# Design review: a minibinder for ferrous iron transport protein A

The target is bacterial ferrous iron transport protein A.

Target sequence: MLTSCLIKIRARSVISGPQKTLADLSEIVVAKVLTVLGDDPVSERLREMGFTPNTTVYFERQAPFGGPIIVSLRNYQLSLRPPEARRIIIEGLSGA

Starting binder sequence: SPADERALRRVRRELLRAIRAGDVQRVKRILIKYLERASARMQARIILEFMRLARENGARVVAKLEGDEYTIKYTAAPRPQ

The predicted pose of the binder on its target:
Amino acid sequence: MLTSCLIKIRARSVISGPQKTLADLSEIVVAKVLTVLGDDPVSERLREMGFTPNTTVYFERQAPFGGPIIVSLRNYQLSLRPPEARRIIIEGLSGA
Amino acid sequence: SPADERALRRVRRELLRAIRAGDVQRVKRILIKYLERASARMQARIILEFMRLARENGARVVAKLEGDEYTIKYTAAPRPQ
């Protein structure tokens, strides 16, 4: 009968360390975008792609040897080069 | 950790069965069961795996962190009957 549902779960919070970029993550984690650094066309494109304050982003993985960083945000998946990911400041949930 | 990997494999199996059955209420029960007890990192891992499994099986899912709460909307795939 029902074809959809809504689930709400309290996120476990921990005290965050120094601010991190999306490129500093090495394991699957959820984070919120705080801001995108820079005024240049690369940074404006990142904001247009959806990296805006309070947007939820999921770090999925990074290819070996400093390769592309795969993230999910909204309802799509993106591949970022590390220099692009370093522009994205995040607030992550880290383990306690 | 090895325990976390075992737990994730178990969650994946349970979710996949429920997703393929189109059993929305079972998906909800499984997610609540595991997410309420999980560490912060394990919550994120479970949600990400759930989104991957759901999408691979034709379902729609959106998961957001709003304040200190995850809000997950799940819509089962249409079932050919």

Every structure and outcome here was computed, and none has been confirmed by experiment.

## 1. E69P

Glu69, in the binder's second strand, lay against the target's Lys8. The model's output for E69P was impaired binding, and the starting design was kept.

The variant could not be placed on the target with confidence. On either side of this position, the binder's Asp68 and Tyr70 had made backbone hydrogen bonds to the target's Ala11 and Ile9. Proline lacks an amide hydrogen and restricts the backbone, so it probably distorted this pairing.

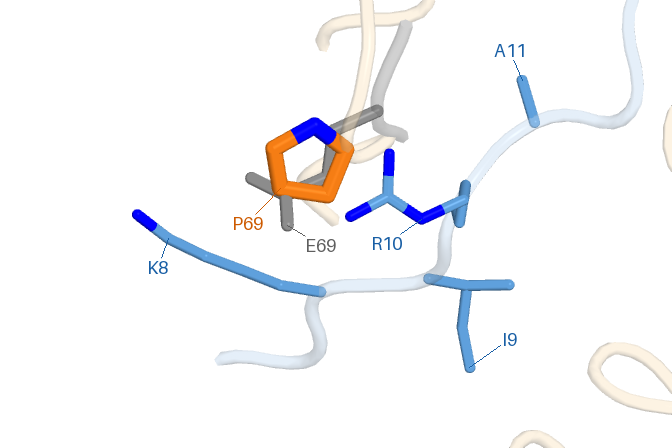
E69P laid onto the earlier design's pose near target Lys8, Ile9, Arg10 and Ala11, with the old side chain gray, the new one orange and target residues blue. Each close-up shows one of several predicted models, with close polar atoms joined by dashes; the description keeps to bonds found in a majority of the models.

## 2. L65K

Leu65, in the binder's first strand, touched the target's Lys32 and Leu93, and its backbone hydrogen-bonded to target Thr56. When L65K was introduced, predicted binding held steady, and the mutation was not kept.

Lys65 rested against target Ala11 instead. Binder Ala40 gained contact with target Val14, while binder Ile47 and Tyr70 lost target Tyr58 and Val30, respectively. These and other shifts may have cancelled out, with lysine's long aliphatic stem partly standing in for leucine.

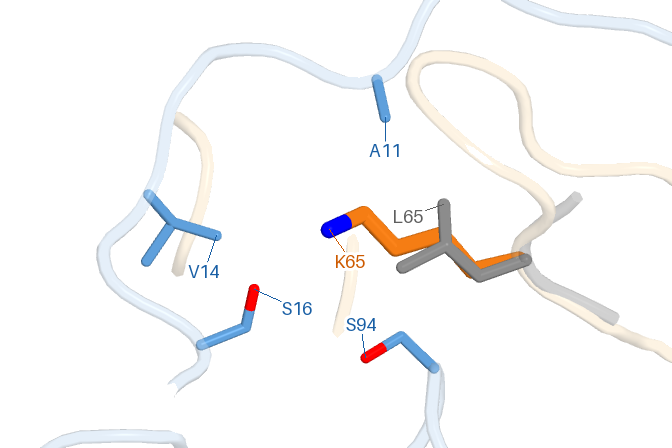
L65K, with the old binder laid onto the new pose, near target Ala11, Val14, Ser16 and Ser94.

## 3. K28Y, Q43L and A63M

Lys28, in the binder's second helix, lay on the target's Cys5 and Ile7 and hydrogen-bonded to the backbone of Leu6. Binder Gln43, in the third helix, bonded to the backbone of target Arg10 and Arg12, while binder Ala63 only grazed target Thr56 and Tyr58. As a result of the three mutations, predicted affinity decreased, and the starting design stayed.

No reliable complex emerged. Leucine cannot make glutamine's side-chain hydrogen bonds, and tyrosine and methionine might have crowded their sites, but the loss could not be assigned to any one change.

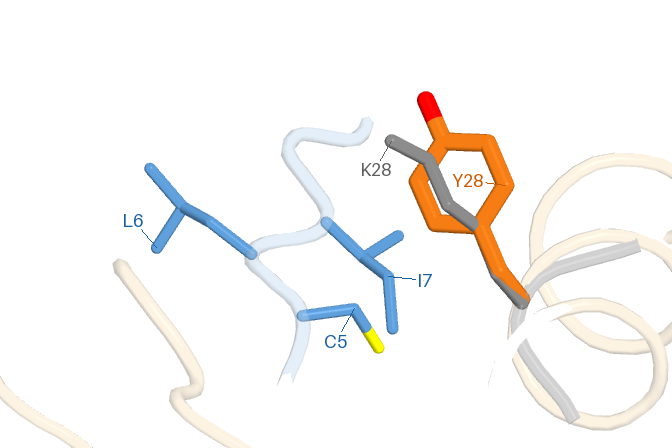
K28Y laid onto the earlier design's pose near target Cys5, Leu6 and Ile7.

## 4. E69K

This trial reversed the charge of binder Glu69, which had touched the target's Lys8. The predicted call was that E69K did essentially nothing to binding, and it was not carried forward.

Lys69 lay against target Ile9, and binder Thr71 picked up the contact with Lys8. Taken with the proline result, this suggested that position 69 needed a backbone suited to a strand more than it needed a particular charge.

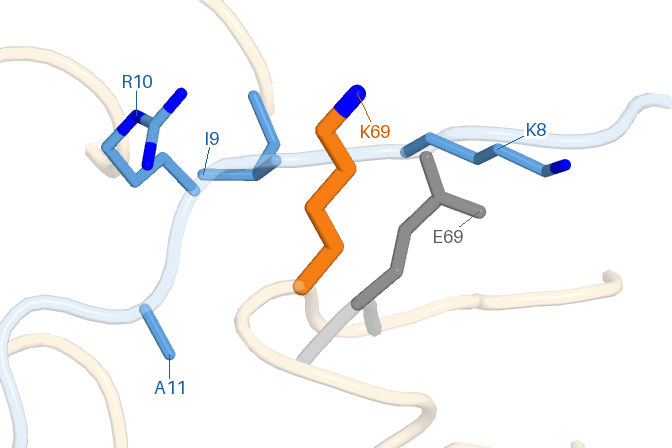
E69K near target Lys8, Ile9, Arg10 and Ala11.

## 5. A7V, E36R and K64E

Ala7, in the binder's first helix, had no lasting target contact. Binder Glu36 hydrogen-bonded through its backbone to target Arg12, and binder Lys64, in the first strand, brushed target Thr56 and Tyr58. The predicted direction for binding was upward, and this variant became the best design so far.

Val7 stayed clear of the target, and Arg36 kept the same backbone bond. Glu64 formed hydrogen bonds with target Thr56, including its backbone, while binder Ala63 and Leu65 gained contact with target Tyr58 and Ile15, respectively. A carboxylate can accept bonds from threonine's hydroxyl and amide, which made K64E a plausible contributor, though it was never tested alone.

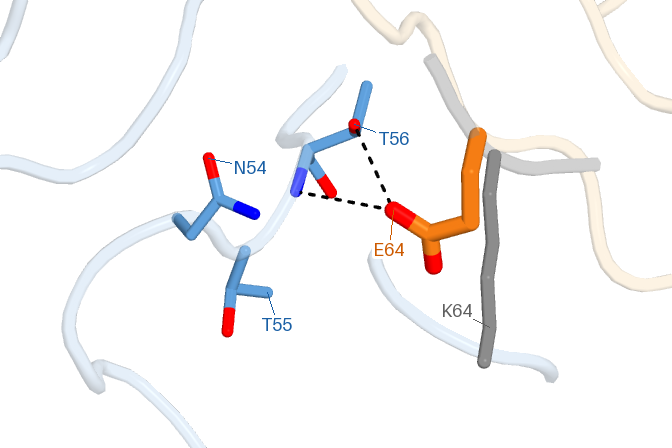
K64E near target Asn54, Thr55 and Thr56.

## 6. R37Q

Arg37, at the end of the binder's second helix, made only a glancing contact with target Arg12. The model returned impaired binding for R37Q, so the trial 5 design remained in place.

Gln37 was just as marginal a partner for Arg12, and elsewhere binder Leu65 lost touch with target Ile15. The local contacts did not explain the decline. Arginine may have helped to stabilize the end of the helix.

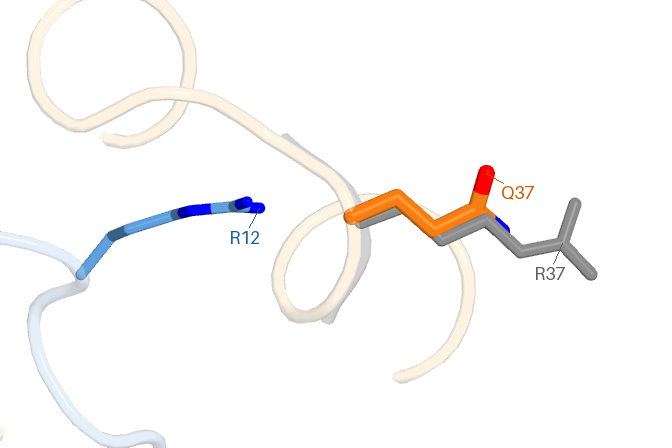
R37Q near target Arg12.

## 7. R52F

Arg52, in the binder's third helix, formed a salt bridge with the target's Glu60. When R52F was introduced into the best design so far, predicted binding declined sharply, and the mutation was dropped.

Phe52 found no stable partner on the target. Binder Ala63 also lost target Tyr58, and binder Glu64 lost its bond to the backbone of target Thr56. An aromatic ring cannot replace a positive charge opposite a carboxylate, so the salt bridge had probably anchored this side of the interface.

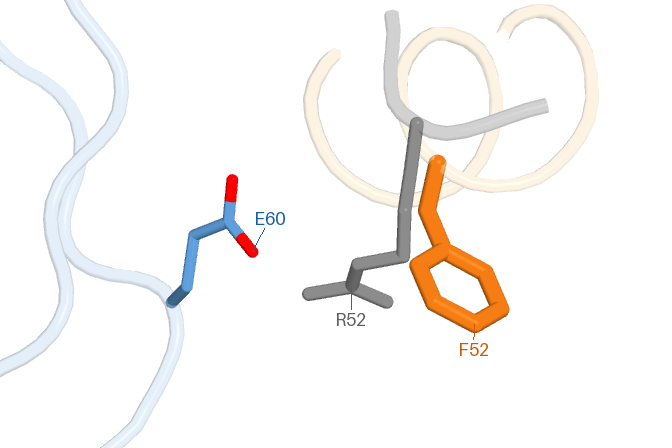
R52F near target Glu60.

## 8. R41Q, M51F and Y74N

The binder's Arg41, in a loop, touched target Val29, and its Met51, in the third helix, lay against target Tyr58. Binder Tyr74 rested on target Cys5 and paired with it backbone to backbone. These mutations together caused a large decrease in predicted affinity, and none was kept.

The model gave no dependable placement for the variant. Asparagine is a poorer strand former than tyrosine and covers less surface, which could have loosened the pairing. The lost charge at 41 or the rigid ring at 51 could also have been responsible.

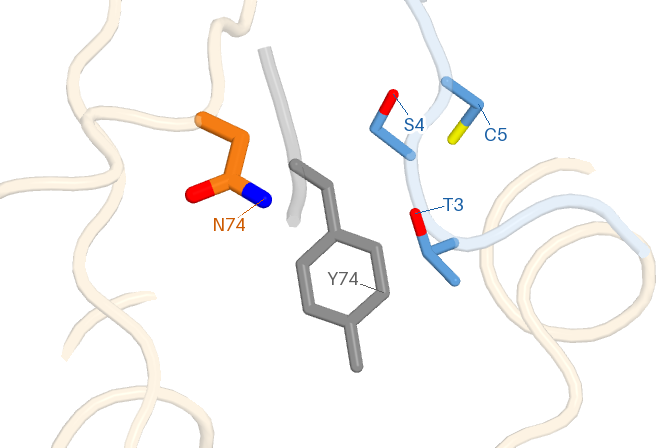
Y74N laid onto the earlier design's pose near target Thr3, Ser4 and Cys5.

## 9. V24I

Val24, in the binder's second helix, sat against the target's Thr3, Ser4 and Cys5. V24I was predicted to make no real difference to binding and was left out.

Ile24 touched the same residues, while binder Lys28 lost its hydrogen bond to the backbone of target Leu6. The site apparently accepted either branched hydrophobic side chain, with no net reward for the extra carbon.

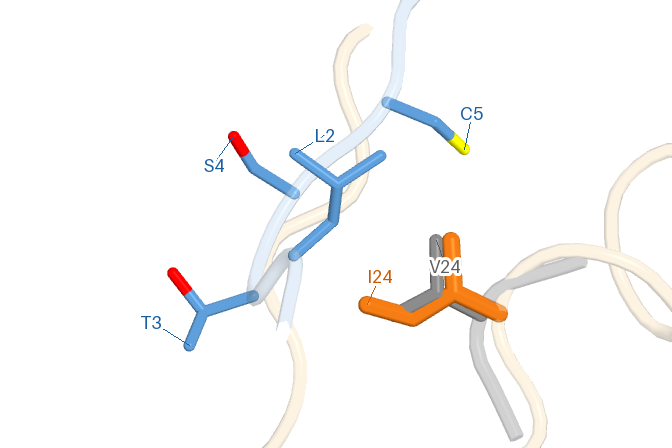
V24I near target Leu2, Thr3, Ser4 and Cys5.

## 10. T75H

Thr75, late in the binder's second strand, contacted the target's Ser4. For T75H, predicted binding moved neither up nor down, and the best design so far was unchanged.

His75 lay against Ser4 too, and nothing shifted elsewhere. The pairing here ran through the backbones of binder Tyr74 and Ala76, which probably left the side chain between them some freedom.

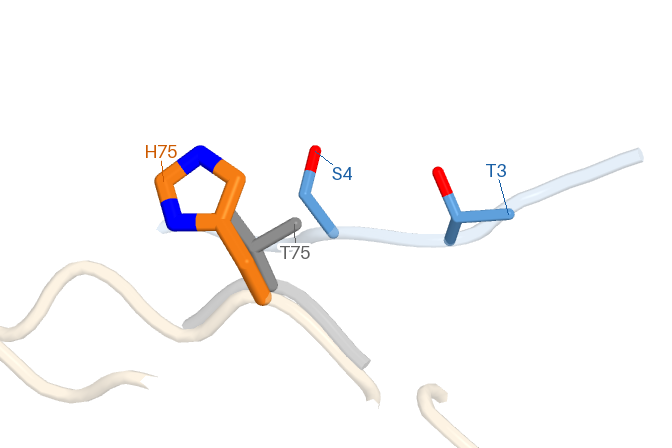
T75H near target Thr3 and Ser4.

## 11. A38W, A63E and E64H

The backbone of binder Ala38, in a loop, hydrogen-bonded to target Arg12. Binder Ala63 touched target Tyr58 and bonded to it through its backbone, and binder Glu64 bonded to target Thr56. The model's output for this combination was severely impaired binding, and it was discarded.

The binder's position became uncertain. Larger side chains may not have fitted where the alanines had brought the backbone close to the target, and histidine may not have reproduced the bonds of Glu64. Both trials that enlarged Ala63 fared poorly, but both included other mutations.

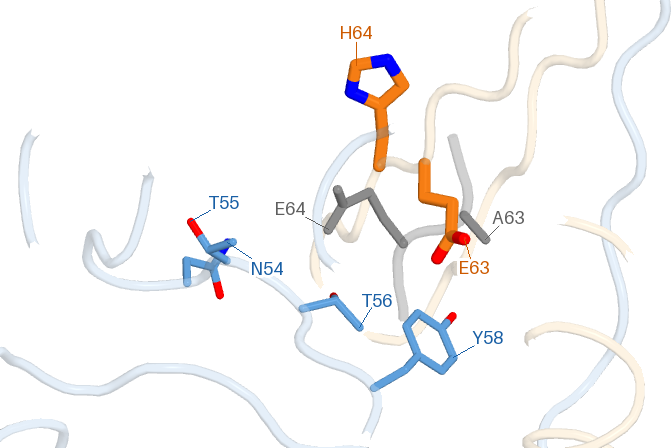
A63E and E64H laid onto the earlier design's pose near target Asn54, Thr55, Thr56 and Tyr58.

## 12. L48A

Leu48, in the binder's third helix, lay against the target's Glu60. With L48A introduced, predicted binding fell steeply, so leucine was retained.

The binder moved to a different pose, in which Ala48 only skimmed target Thr35. Binder Ala44 left target Val29 and Val30, and binder Ile47 left target Tyr58. New contacts, including a salt bridge from binder Arg41 to target Glu91, did not compensate. Leucine's bulk had probably kept the helix seated.

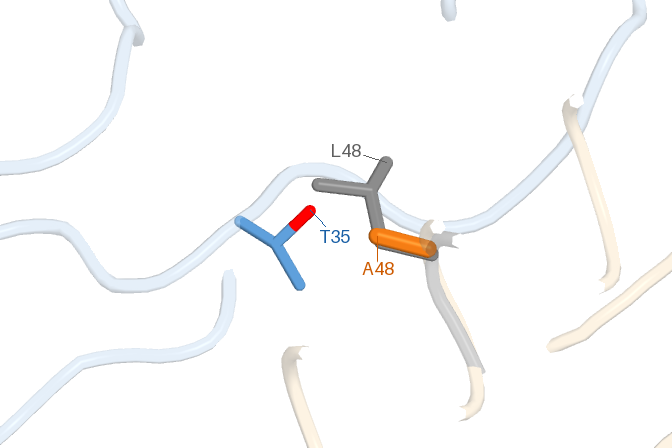
L48A, with the old binder laid onto the new pose, near target Thr35.

## 13. A40R and R52G

Binder Ala40, in the loop before the third helix, touched target Arg12, and binder Arg52 held the salt bridge to target Glu60. As a result of this pair of mutations, expected affinity decreased greatly, and neither was adopted.

Arg40 still contacted Arg12, but Gly52 had no lasting contact. Losing the salt bridge was the likeliest cause, given trial 7. Glycine's weak preference for helices, or a new positive charge beside target Arg12, might have added to the loss.

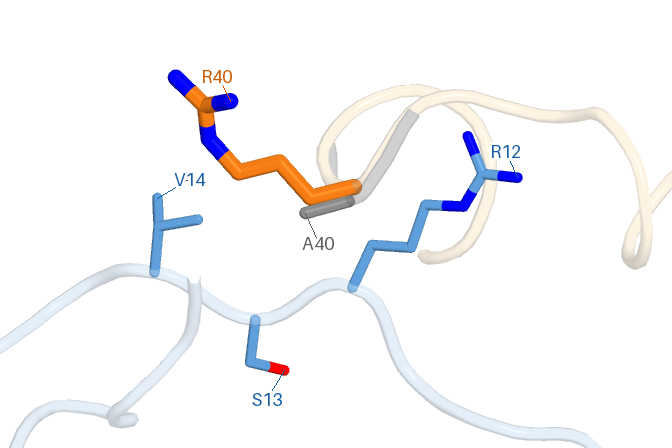
A40R near target Arg12, Ser13 and Val14.

## 14. R36E, L65A and K73H

Binder Arg36 bonded through its backbone to target Arg12. Binder Leu65 touched target Ile15 and Leu93 and made backbone hydrogen bonds to Lys32 and Thr56, while binder Lys73 grazed target Cys5 and Leu6. The predicted call was much reduced binding, and the trial 5 design stood.

The restored Glu36 kept its backbone bond and touched target Ile9, and His73 settled against target Leu6. Ala65 retained only Leu93, and binder Glu64 lost its bond to the backbone of target Thr56. Since lysine had been tolerated at 65 in the starting design, alanine may simply have been too short, although the other mutations could have contributed.

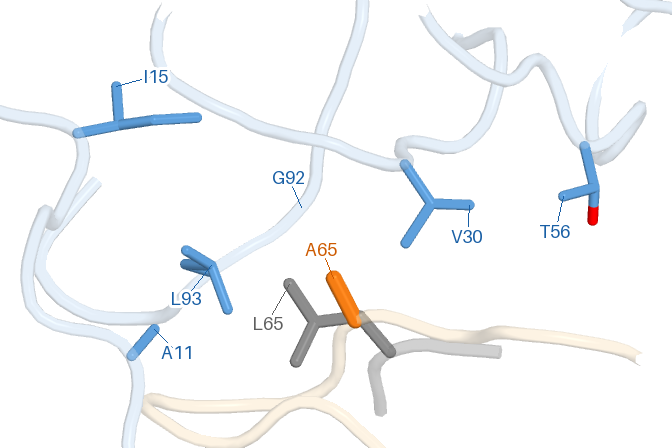
L65A near target Ala11, Ile15, Val30, Thr56, Gly92 and Leu93.

## 15. A44P and R60S

Ala44, near the start of the binder's third helix, sat on the target's Val29 and Val30. Binder Arg60, in the first strand, had little contact beyond a brush with target Asn75. Predicted binding moved upward, and the variant became the best design so far.

Pro44 kept both valines and also reached target Tyr58, and binder Arg45 gained target Val29. Ser60 remained marginal. Proline is often tolerated in a helix's first turn, and its ring may have filled this hydrophobic patch better, though the two mutations were not separated.

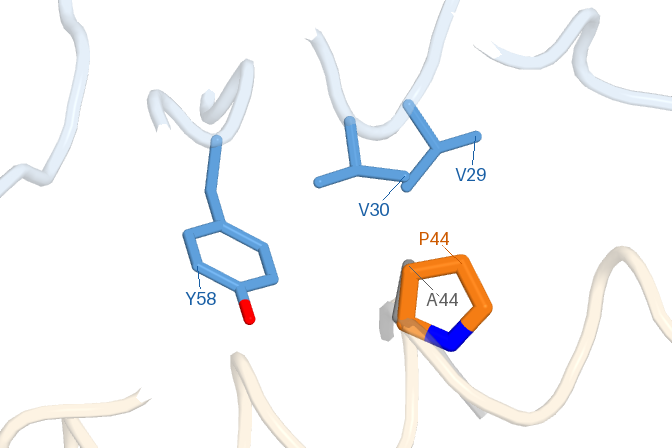
A44P near target Val29, Val30 and Tyr58.

## 16. T71Y

Thr71, in the binder's second strand, touched the target's Leu6. The model indicated improved binding for T71Y, and the mutation was kept.

Tyr71 lay against target Lys8 instead. Binder Arg45 and Leu48 gained contact with target Ile28, while some other contacts lapsed, including a hydrogen bond from binder Arg55 to target Ser72. Tyrosine suits strands, and its ring can lie along a lysine's aliphatic stem, which probably accounted for the gain.

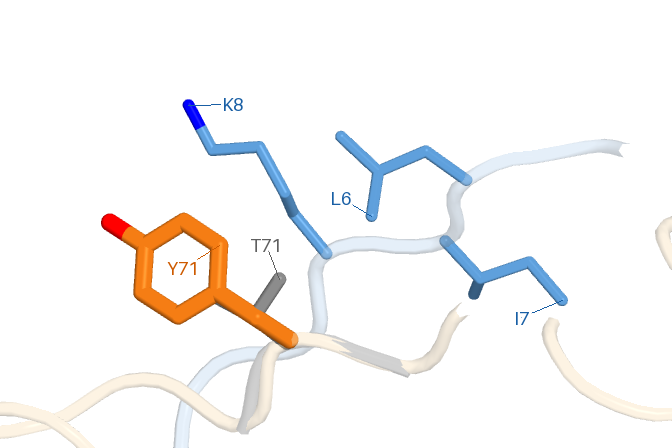
T71Y near target Leu6, Ile7 and Lys8.

## The final design

The trial 16 design was the best overall, carrying A7V, E36R, A44P, R60S, K64E and T71Y. Its modelled interface was confident, and its predicted binding was far better than that of the start.

Final binder sequence: SPADERVLRRVRRELLRAIRAGDVQRVKRILIKYLRRASARMQPRIILEFMRLARENGASVVAELEGDEYYIKYTAAPRPQ

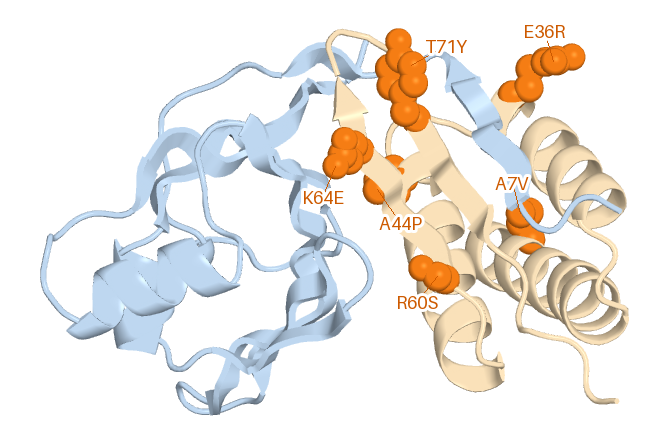
The whole final complex, with the target pale blue, the binder pale orange and the side chains that differ from the start as orange spheres.

## What this target wants from a binder

The predictions favored an unbroken strand pairing, with binder residues 68 to 76 running along target Thr3 to Ala11. Tyrosine at binder position 71, against target Lys8, was the only mutation to improve predicted binding on its own. Binder positions 69 and 75 allowed some side-chain variation, and 24 accepted valine or isoleucine.

On the binder's third helix, the predictions favored Arg52 opposite target Glu60 and the hydrophobic bulk of Leu48 near target Ile28 and Glu60. A compact nonpolar residue at 44 suited target Val30 and Tyr58, with proline part of an improved pair. Keeping binder Arg37 was also favored, for unclear reasons.

Evidence on the binder's first strand came mostly from combined mutations and leaned toward a small residue at 63 and a long one at 65. Glu64 arrived with an improvement, but its bonds to target Thr56 did not feature in the final interface.

The predictions argued against proline within the paired strand, trimming Leu48 to alanine and removing the positive charge at 52. Combinations that replaced binder Lys28 and Gln43, or Arg41, Met51 and Tyr74, also fared poorly, without showing which change was at fault.